# Side-chain swaps in a nanobody against the ribonuclease P protein

The surface covered by the binder runs from one face of a helix, across neighbouring strands, to the loops at their edge, and it mixes hydrophobic side chains with lysines and arginines. It belongs to the ribonuclease P protein component of Betaproteobacteria, and the binder is a nanobody. Every structure and change in binding described here is a computational prediction, unconfirmed by measurement.

Target sequence: MPKSHRLRKANEFSSVIQFKCSASSEFLQIFAKPNNLAHSRLGLIVASKIEQLAAKRNRVKRLLRELFREQQRDLAGLDMVVRLRRPVIRDDSSRMIDEARALMLQLQRCCG

Starting nanobody: EVQLVESGGGLVQAGGSLRLSCVASGIITDDDIMAWYRQPPGNERDWVATIIDDTTFYADSVKGRFTVSRDNAKNTLYLQMNSLEPEDTATYYCWDYKRNIWGQGTLVTVSS

In silico complex, binder last:
């Protein structure tokens, strides 16, 4: 995923969250805000309090970035922040990704 | 139903420190997103810091000097402000994302 497709600055995260457009699932909460770009950008919040092992946090981030890359054409024009709400064990990974896909599409309609 | 009350503001010399508190009248948990904003005299309200679970975000102007934290047992959000500058003079407000409520503010004045 290109660096231009990542939210990096703290004020960018705050701006998306303050827009107050969000949806939640068992594993995730996703916030979105229109960005007036030809592409979408992704920020990730995977807190150590939620997932204590760094390797598992990195795996969750990798899975979500891969999904976002695949969905980029459908998500154009949104900044998104994805927050992990629960630990993801291996058997839950596909369910988390299915949730993320559904929430991203929902927010495209709500926020886009 | 839930109210936020800020306290701890006052007059302080440049280089000094203050700790602000924001007490919620209802239960807050780690799942709640809370933030500090400030409104300098004659200016718009600016974002200062946000806390989500154990993840914190800071505006560039305060990073390294301010620390946001919370004590859920006391339903209290804190802002520790160090190395204060005259430009930090503002009314500081506590914000709760889910309920979209603000406190009445606490005034911080930093003299040169």
């Amino acid at each position: 995923m290109p660096k231009s497709h990542r939210l990096r600055k703290a004020n960018e995260f705050s701006s998306v969250i303050q827009f107050k457009c969000s949806a939640s699932s068992e594993f995730l909460q996703i916030f979105a805000k229109p960005n007036n770009l030809a592409h979408s950008r992704l920020g990730l919040i995977v807190a150590s309090k939620i997932e204590q092992l760094a390797a598992k946090r990195n795996r969750v981030k990798r899975l979500l970035r891969e999904l976002f890359r695949e969905q980029q054409r459908d998500l154009a024009g949104l900044d998104m922040v994805v927050r992990l709400r629960r630990p993801v064990i291996r058997d839950d990974s596909s369910r988390m990704i299915d949730e993320a896909r559904a929430l991203m599409l929902q927010l495209q309609r709500c926020c886009g | 139903e839930v109210q936020l009350v800020e306290s701890g503001g006052g007059l302080v010399q440049a280089g000094g420190s203050l700790r602000l508190s924001c007490v919620a009248s209802g239960i807050i948990t780690d799942d709640d997103i809370m933030a500090w904003y400030r409104q300098p005299p004659g200016n718009e309200r600016d974002w200062v810091a946000t806390i989500i679970d154990d993840t914190t975000f800071y505006a560039d102007s305060v990073k390294g000097r301010f620390t946001v934290s919370r004590d859920n047992a006391k339903n209290t959000l804190y802002l520790q402000m160090n190395s204060l500058e005259p430009e930090d003079t503002a009314t500081y407000y506590c914000w709760d994302y889910k309920r979209n409520i603000w406190g009445q503010g606490t005034l911080v004045t930093v003299s040169s």

Residues are numbered sequentially along each chain, without an antibody numbering scheme. At the start, the binder's CDR1 and CDR2 aspartates face target S48, K49 and R83. Its framework residues Y37 and W47 lie against the target helix, and CDR3 reaches target I17, Q18, K20, S22 and F31. Each round applies swaps to the template, meaning the best design so far.

## Round 1: D53G

Given D53G, predicted binding to the target drops sharply, and the template stands. In CDR2, D53 rests against target I50 and forms a salt bridge with R83, whereas glycine only grazes R83. Binder D54 also loses its hydrogen bond to target S48. New polar contacts arise elsewhere, but apparently cannot make up for the missing side chain.

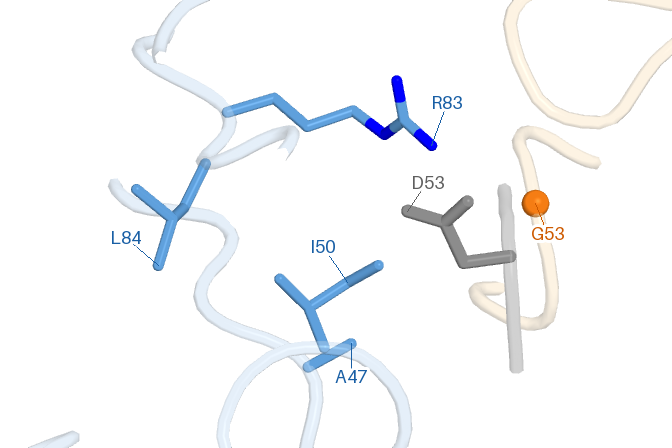
D53G near target A47, I50 and R83, with the old side chain gray, the new one orange and target residues blue. These views use one predicted model apiece and draw its polar contacts as dashes; the text counts only contacts that most of the models share.

## Round 2: D53P and D54N

The complex bearing D53P and D54N is likely far looser than with the template. The variant cannot be placed reliably, so its contacts are unknown. In the template, D54 hydrogen-bonds to target S48 and the K49 backbone. Removing both charges beside a basic patch, or stiffening the loop with proline, could be responsible.

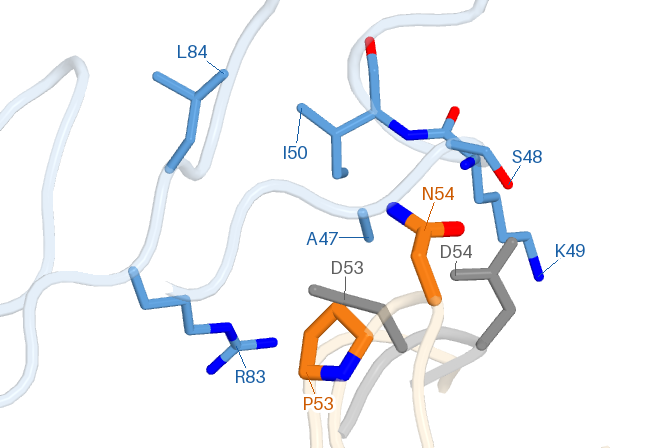
D53P and D54N, laid onto the earlier pose, near target S48, K49, I50 and R83.

## Round 3: D53Y and D54E

When you put D53Y and D54E into the binder, predicted affinity falls steeply. Again no dependable binding mode emerges. Both side chains grow, which may crowd the target's S48–I50 loop, although their effects cannot be separated.

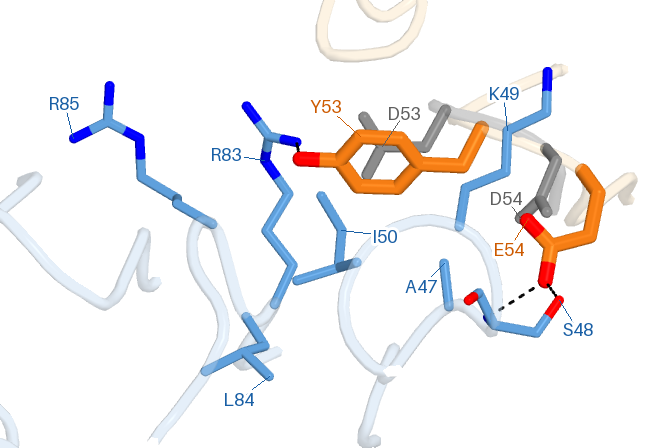
D53Y and D54E beside target S48, K49, I50 and R83.

## Round 4: F57L

With F57L, predicted binding rises, and the variant becomes the template. Phenylalanine at this CDR2 position touches target A10, F13 and I45. Leucine keeps A10 and F13 but gives up I45, while binder D53 gains contact with target A47. The smaller, more flexible side chain may let CDR2 settle more comfortably.

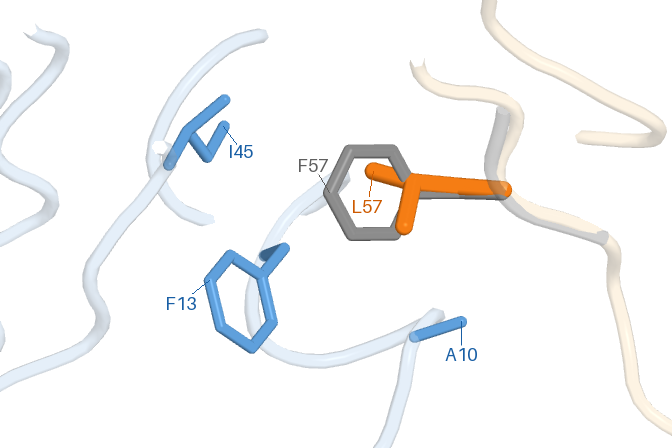
F57L among target A10, F13 and I45.

## Round 5: T50V and I52T

A binder carrying T50V and I52T is expected to form a much looser complex, and it has no trustworthy pose. In the template's CDR2, T50 just brushes target S14, and I52 lies against R83. The pair removes a hydroxyl at one site and adds one at a hydrophobic site, and either change might be costly.

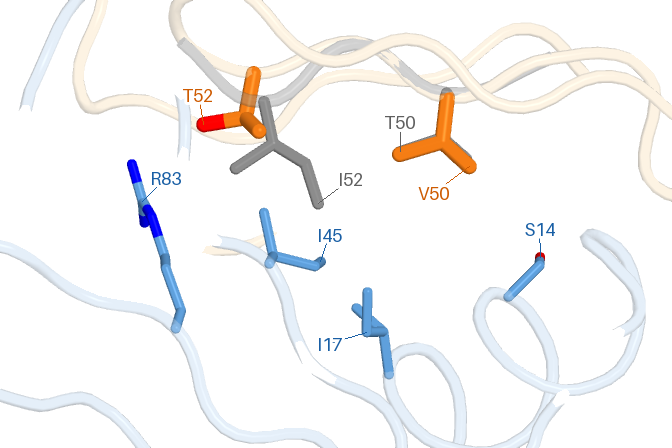
T50V and I52T, laid onto the earlier pose, near target S14, I17, I45 and R83.

## Round 6: D31R

When you introduce D31R, computed affinity roughly holds, and the template is kept. In CDR1, D31 meets target R83 through a salt bridge and a backbone hydrogen bond, while arginine makes no lasting contact. Binder D30 and L57 also slip off target K49 and F13, respectively. Tolerance of a charge reversal suggests that this salt bridge contributes little.

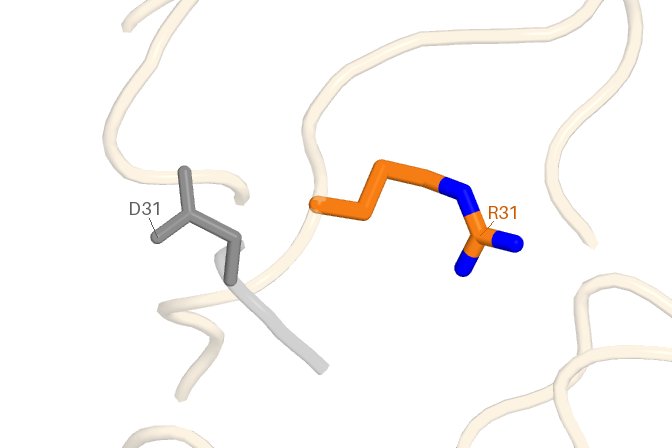
D31R, with the old binder laid onto the new pose and no target residue near enough to draw.

## Round 7: I33G

Modelled binding drops greatly with I33G. This CDR1 isoleucine sits against target F31, and the glycine variant finds no convincing position on the target. The swap probably empties a hydrophobic contact and may also make the loop more mobile.

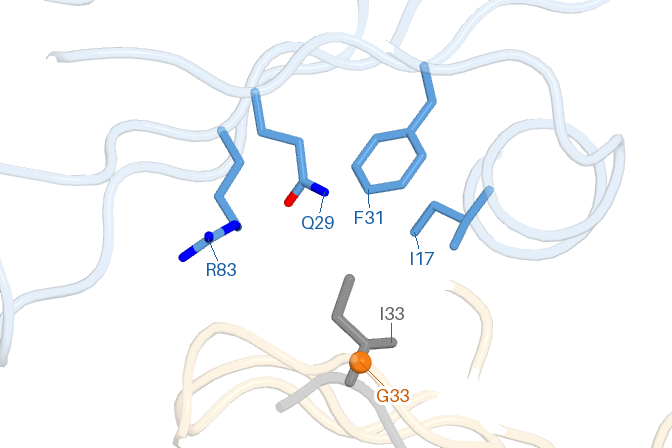
I33G near target I17, Q29, F31 and R83.

## Round 8: D32N and T55V

The complex with D32N and T55V is likely tighter, and both swaps enter the template. Position 32 in CDR1 makes no stable target contact before or after. In CDR2, T55 touches target I45, and valine adds A47. Binder I33 gains target I17 and binder I52 gains I45, although D31 loses its salt bridge. Trading a hydroxyl for a methyl plausibly suits this nonpolar patch, but D32N may help indirectly.

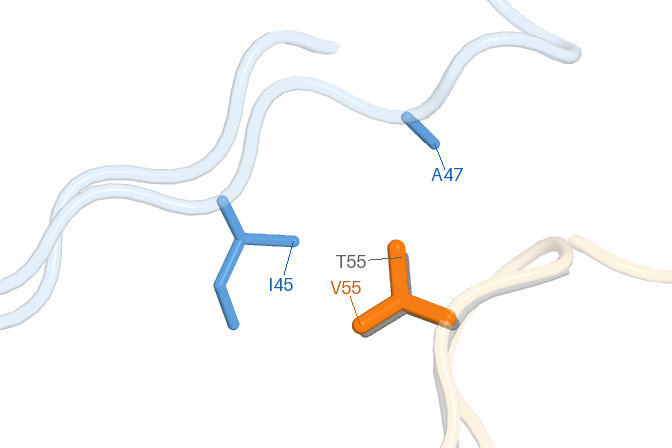
T55V against target I45 and A47.

## Round 9: D54E and W95Y

When you combine D54E and W95Y, predicted affinity falls a long way. Glutamate still hydrogen-bonds to target S48 and K49, and it also reaches A47. In CDR3, W95 lies against target Q18 and K20, whereas tyrosine offers only a hydrogen bond to K20. Binder L57 leaves target F13, and Y97 loses its backbone bond to K20. The extra polar contacts seem a poor exchange for packing, though neither swap is isolated.

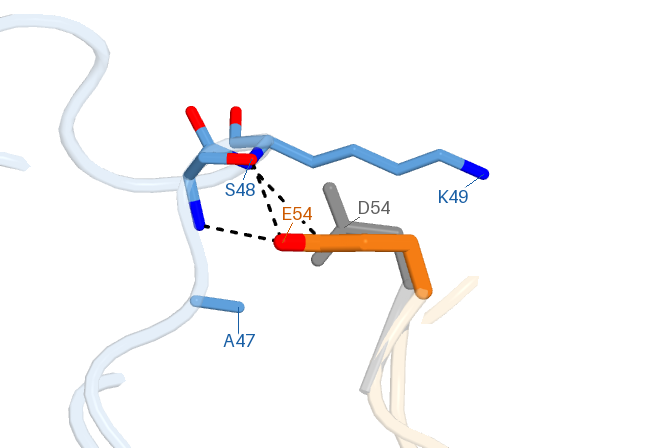
D54E beside target A47, S48 and K49.

## Round 10: D30W and K98Q

Given D30W and K98Q, predicted binding stays about level, so neither is adopted. In CDR1, D30 forms a salt bridge with target K49, while tryptophan leans on I50 instead. CDR3 position 98 only skims target K20 with either side chain. One contact may offset the other, or both sites may matter little.

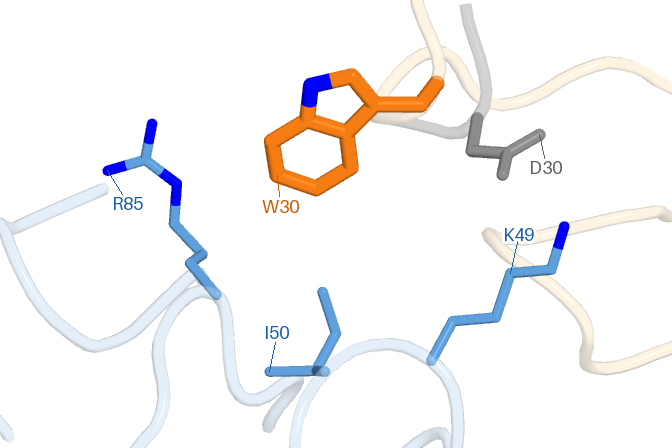
D30W near target K49, I50 and R85.

## Round 11: I52K and Y58W

The complex bearing I52K and Y58W is likely much looser than with the template. The binder adopts a different pose. Lysine loses the contacts of I52 with target I45 and R83, and position 58, formerly just touching target A10, now meets S24 and S25. A positive charge probably fits badly between a hydrophobic residue and an arginine, but the tryptophan could also drive the shift.

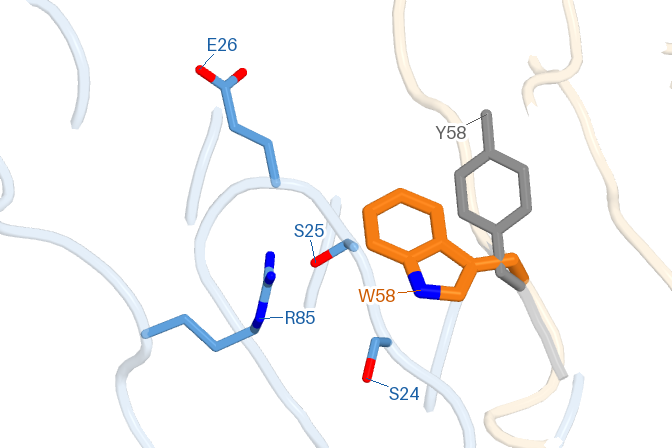
Y58W near target S24, S25, E26 and R85, with the old binder laid onto the new pose.

## Round 12: D53Q

When you put D53Q into the binder, expected affinity falls. Glutamine retains contact with target A47 and I50 but loses the salt bridge to R83, which binder D31 now makes in place of its backbone bond. The neutral, polar side chain seems to surrender charge pairing without improving the packing. Its smaller penalty than glycine's, on an earlier template, suggests that filling the site matters.

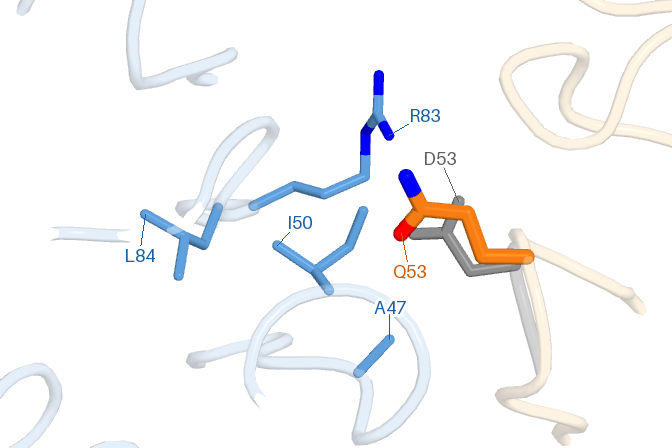
D53Q beside target A47, I50 and R83.

## Round 13: D31G and L57V

With D31G and L57V, computed binding drops heavily. Glycine preserves the backbone hydrogen bond to target R83. Valine, however, loses leucine's contact with target F13 and scarcely reaches A10. It is probably too short for this site, although added flexibility from glycine could contribute.

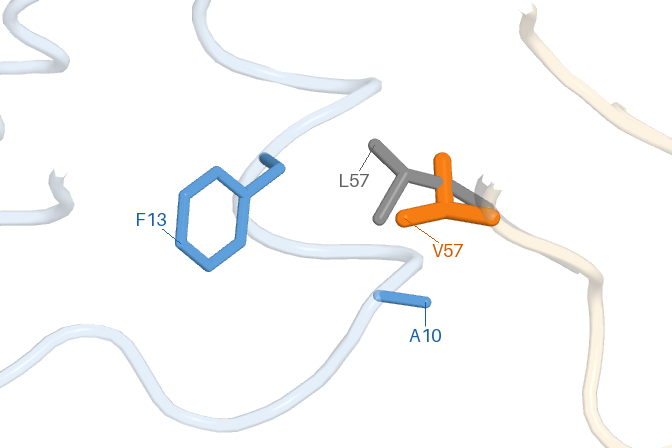
L57V facing target A10 and F13.

## Round 14: D31G and Y97L

The complex with D31G and Y97L is likely looser, and the template stands. G31 again keeps its bond to target R83. In CDR3, leucine covers target I17 and F31 as tyrosine does, but loses K20 and the hydrogen bond to S22. Binder I33 also parts from I17. Hydrophobic contact alone may be insufficient at position 97, with the caveat that glycine's share is unknown.

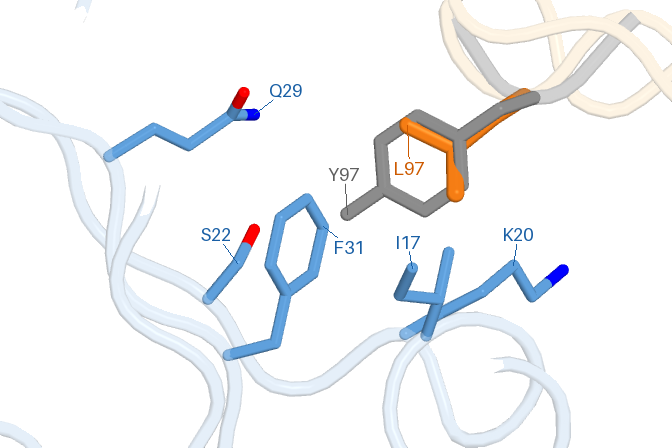
Y97L among target I17, K20, S22 and F31.

## Round 15: D53V and Y97R

When you introduce D53V and Y97R, predicted affinity rises, and the pair joins the template. Valine gives up the salt bridge to target R83 but touches K49 as well as A47 and I50, and binder D31 pairs with R83. Arginine keeps target I17, F31 and S22, exchanging K20 for hydrogen bonds to the I17 and F19 backbone. Its long stem can pack while its tip donates hydrogen bonds. Either swap, or both, may account for the gain.

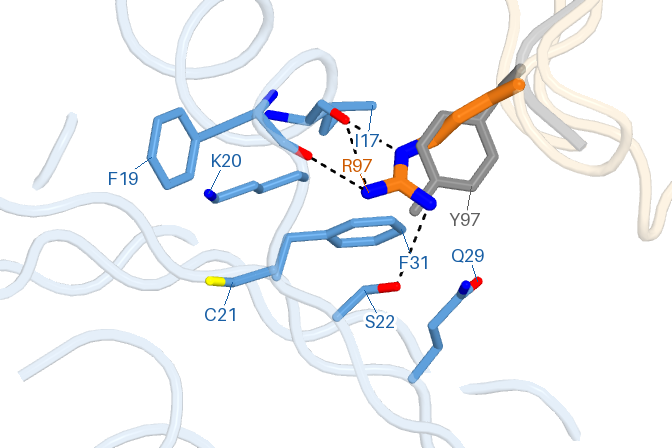
Y97R among target I17, F19, K20, S22 and F31.

## Round 16: V53D and L57F

Given the reversions V53D and L57F, modelled binding drops. Aspartate regains target R83 but loses K49, and phenylalanine regains I45. Restoring these contacts does not help, so the contacts alone do not explain the result. It agrees with the earlier preference for leucine at 57 and leaves valine's own contribution unresolved.

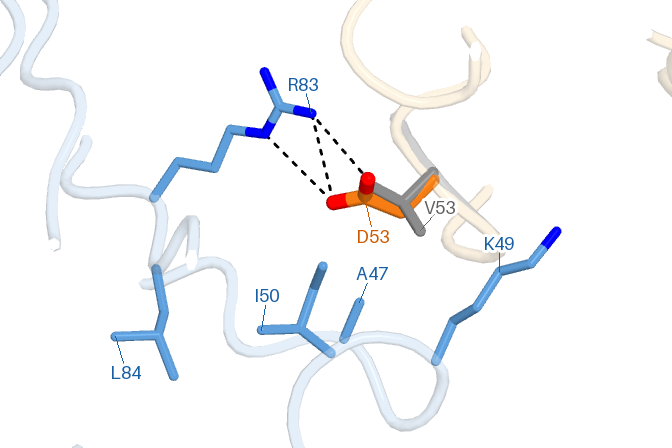
V53D beside target A47, K49, I50 and R83.

## Round 17: L57W and R97G

The complex bearing L57W and R97G is likely far looser, and no reliable pose is found. Glycine removes the side chain that links target I17, F19, S22 and F31, while tryptophan may overfill leucine's place at A10 and F13. Either could disrupt the interface.

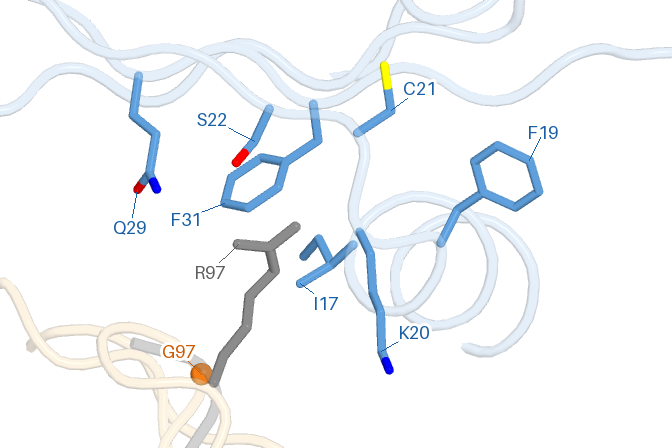
R97G near target I17, F19, S22 and F31.

## The resulting design

The best design is that of round 15, carrying D32N, D53V, T55V, F57L and Y97R. Its interface is modelled with confidence, and it is predicted to bind far better than the starting nanobody.

Final sequence: EVQLVESGGGLVQAGGSLRLSCVASGIITDDNIMAWYRQPPGNERDWVATIIVDVTLYADSVKGRFTVSRDNAKNTLYLQMNSLEPEDTATYYCWDRKRNIWGQGTLVTVSS

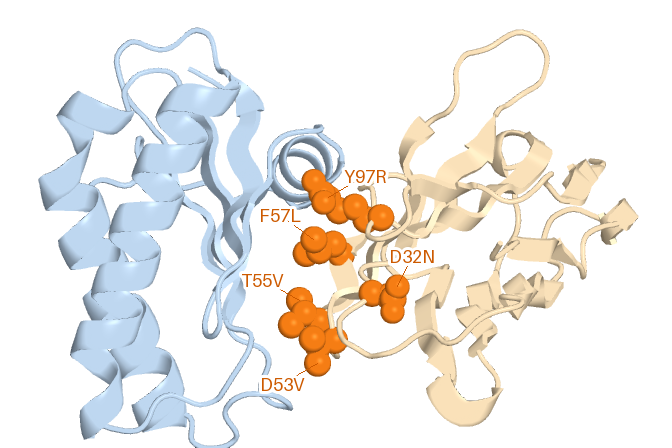
The final complex, with the target pale blue, the binder pale orange and the changed side chains as orange spheres.

## What this target wants from a binder

The predictions favor moderately sized aliphatic side chains over the target's hydrophobic surface. Binder I33 covers target I17 and F31, I52 and V55 cover I45, and L57 meets A10 and F13. Leucine outperforms phenylalanine at 57, while designs with valine or tryptophan there fare poorly alongside other swaps. At the target's A47–I50 loop, position 53 seems to need a compact side chain, either aspartate paired with R83 or, in the best design, valine.

Polar contacts border this packing. The favored designs keep D54 bonded to target S48 and K49, and have a residue at 97 that both packs and hydrogen-bonds, with arginine in the best. They also retain binder W47, Y37 and W95 against the target helix, although the first two are never varied. The salt bridges of binder D30 and D31 appear more negotiable, despite the target's positive charge.

The predictions argue against glycine at 33 or 53 and glutamine at 53. On the weaker evidence of paired swaps, they also disfavor polar or charged residues at 52, replacement of D54 or W95, and loss of side-chain hydrogen bonding at 97.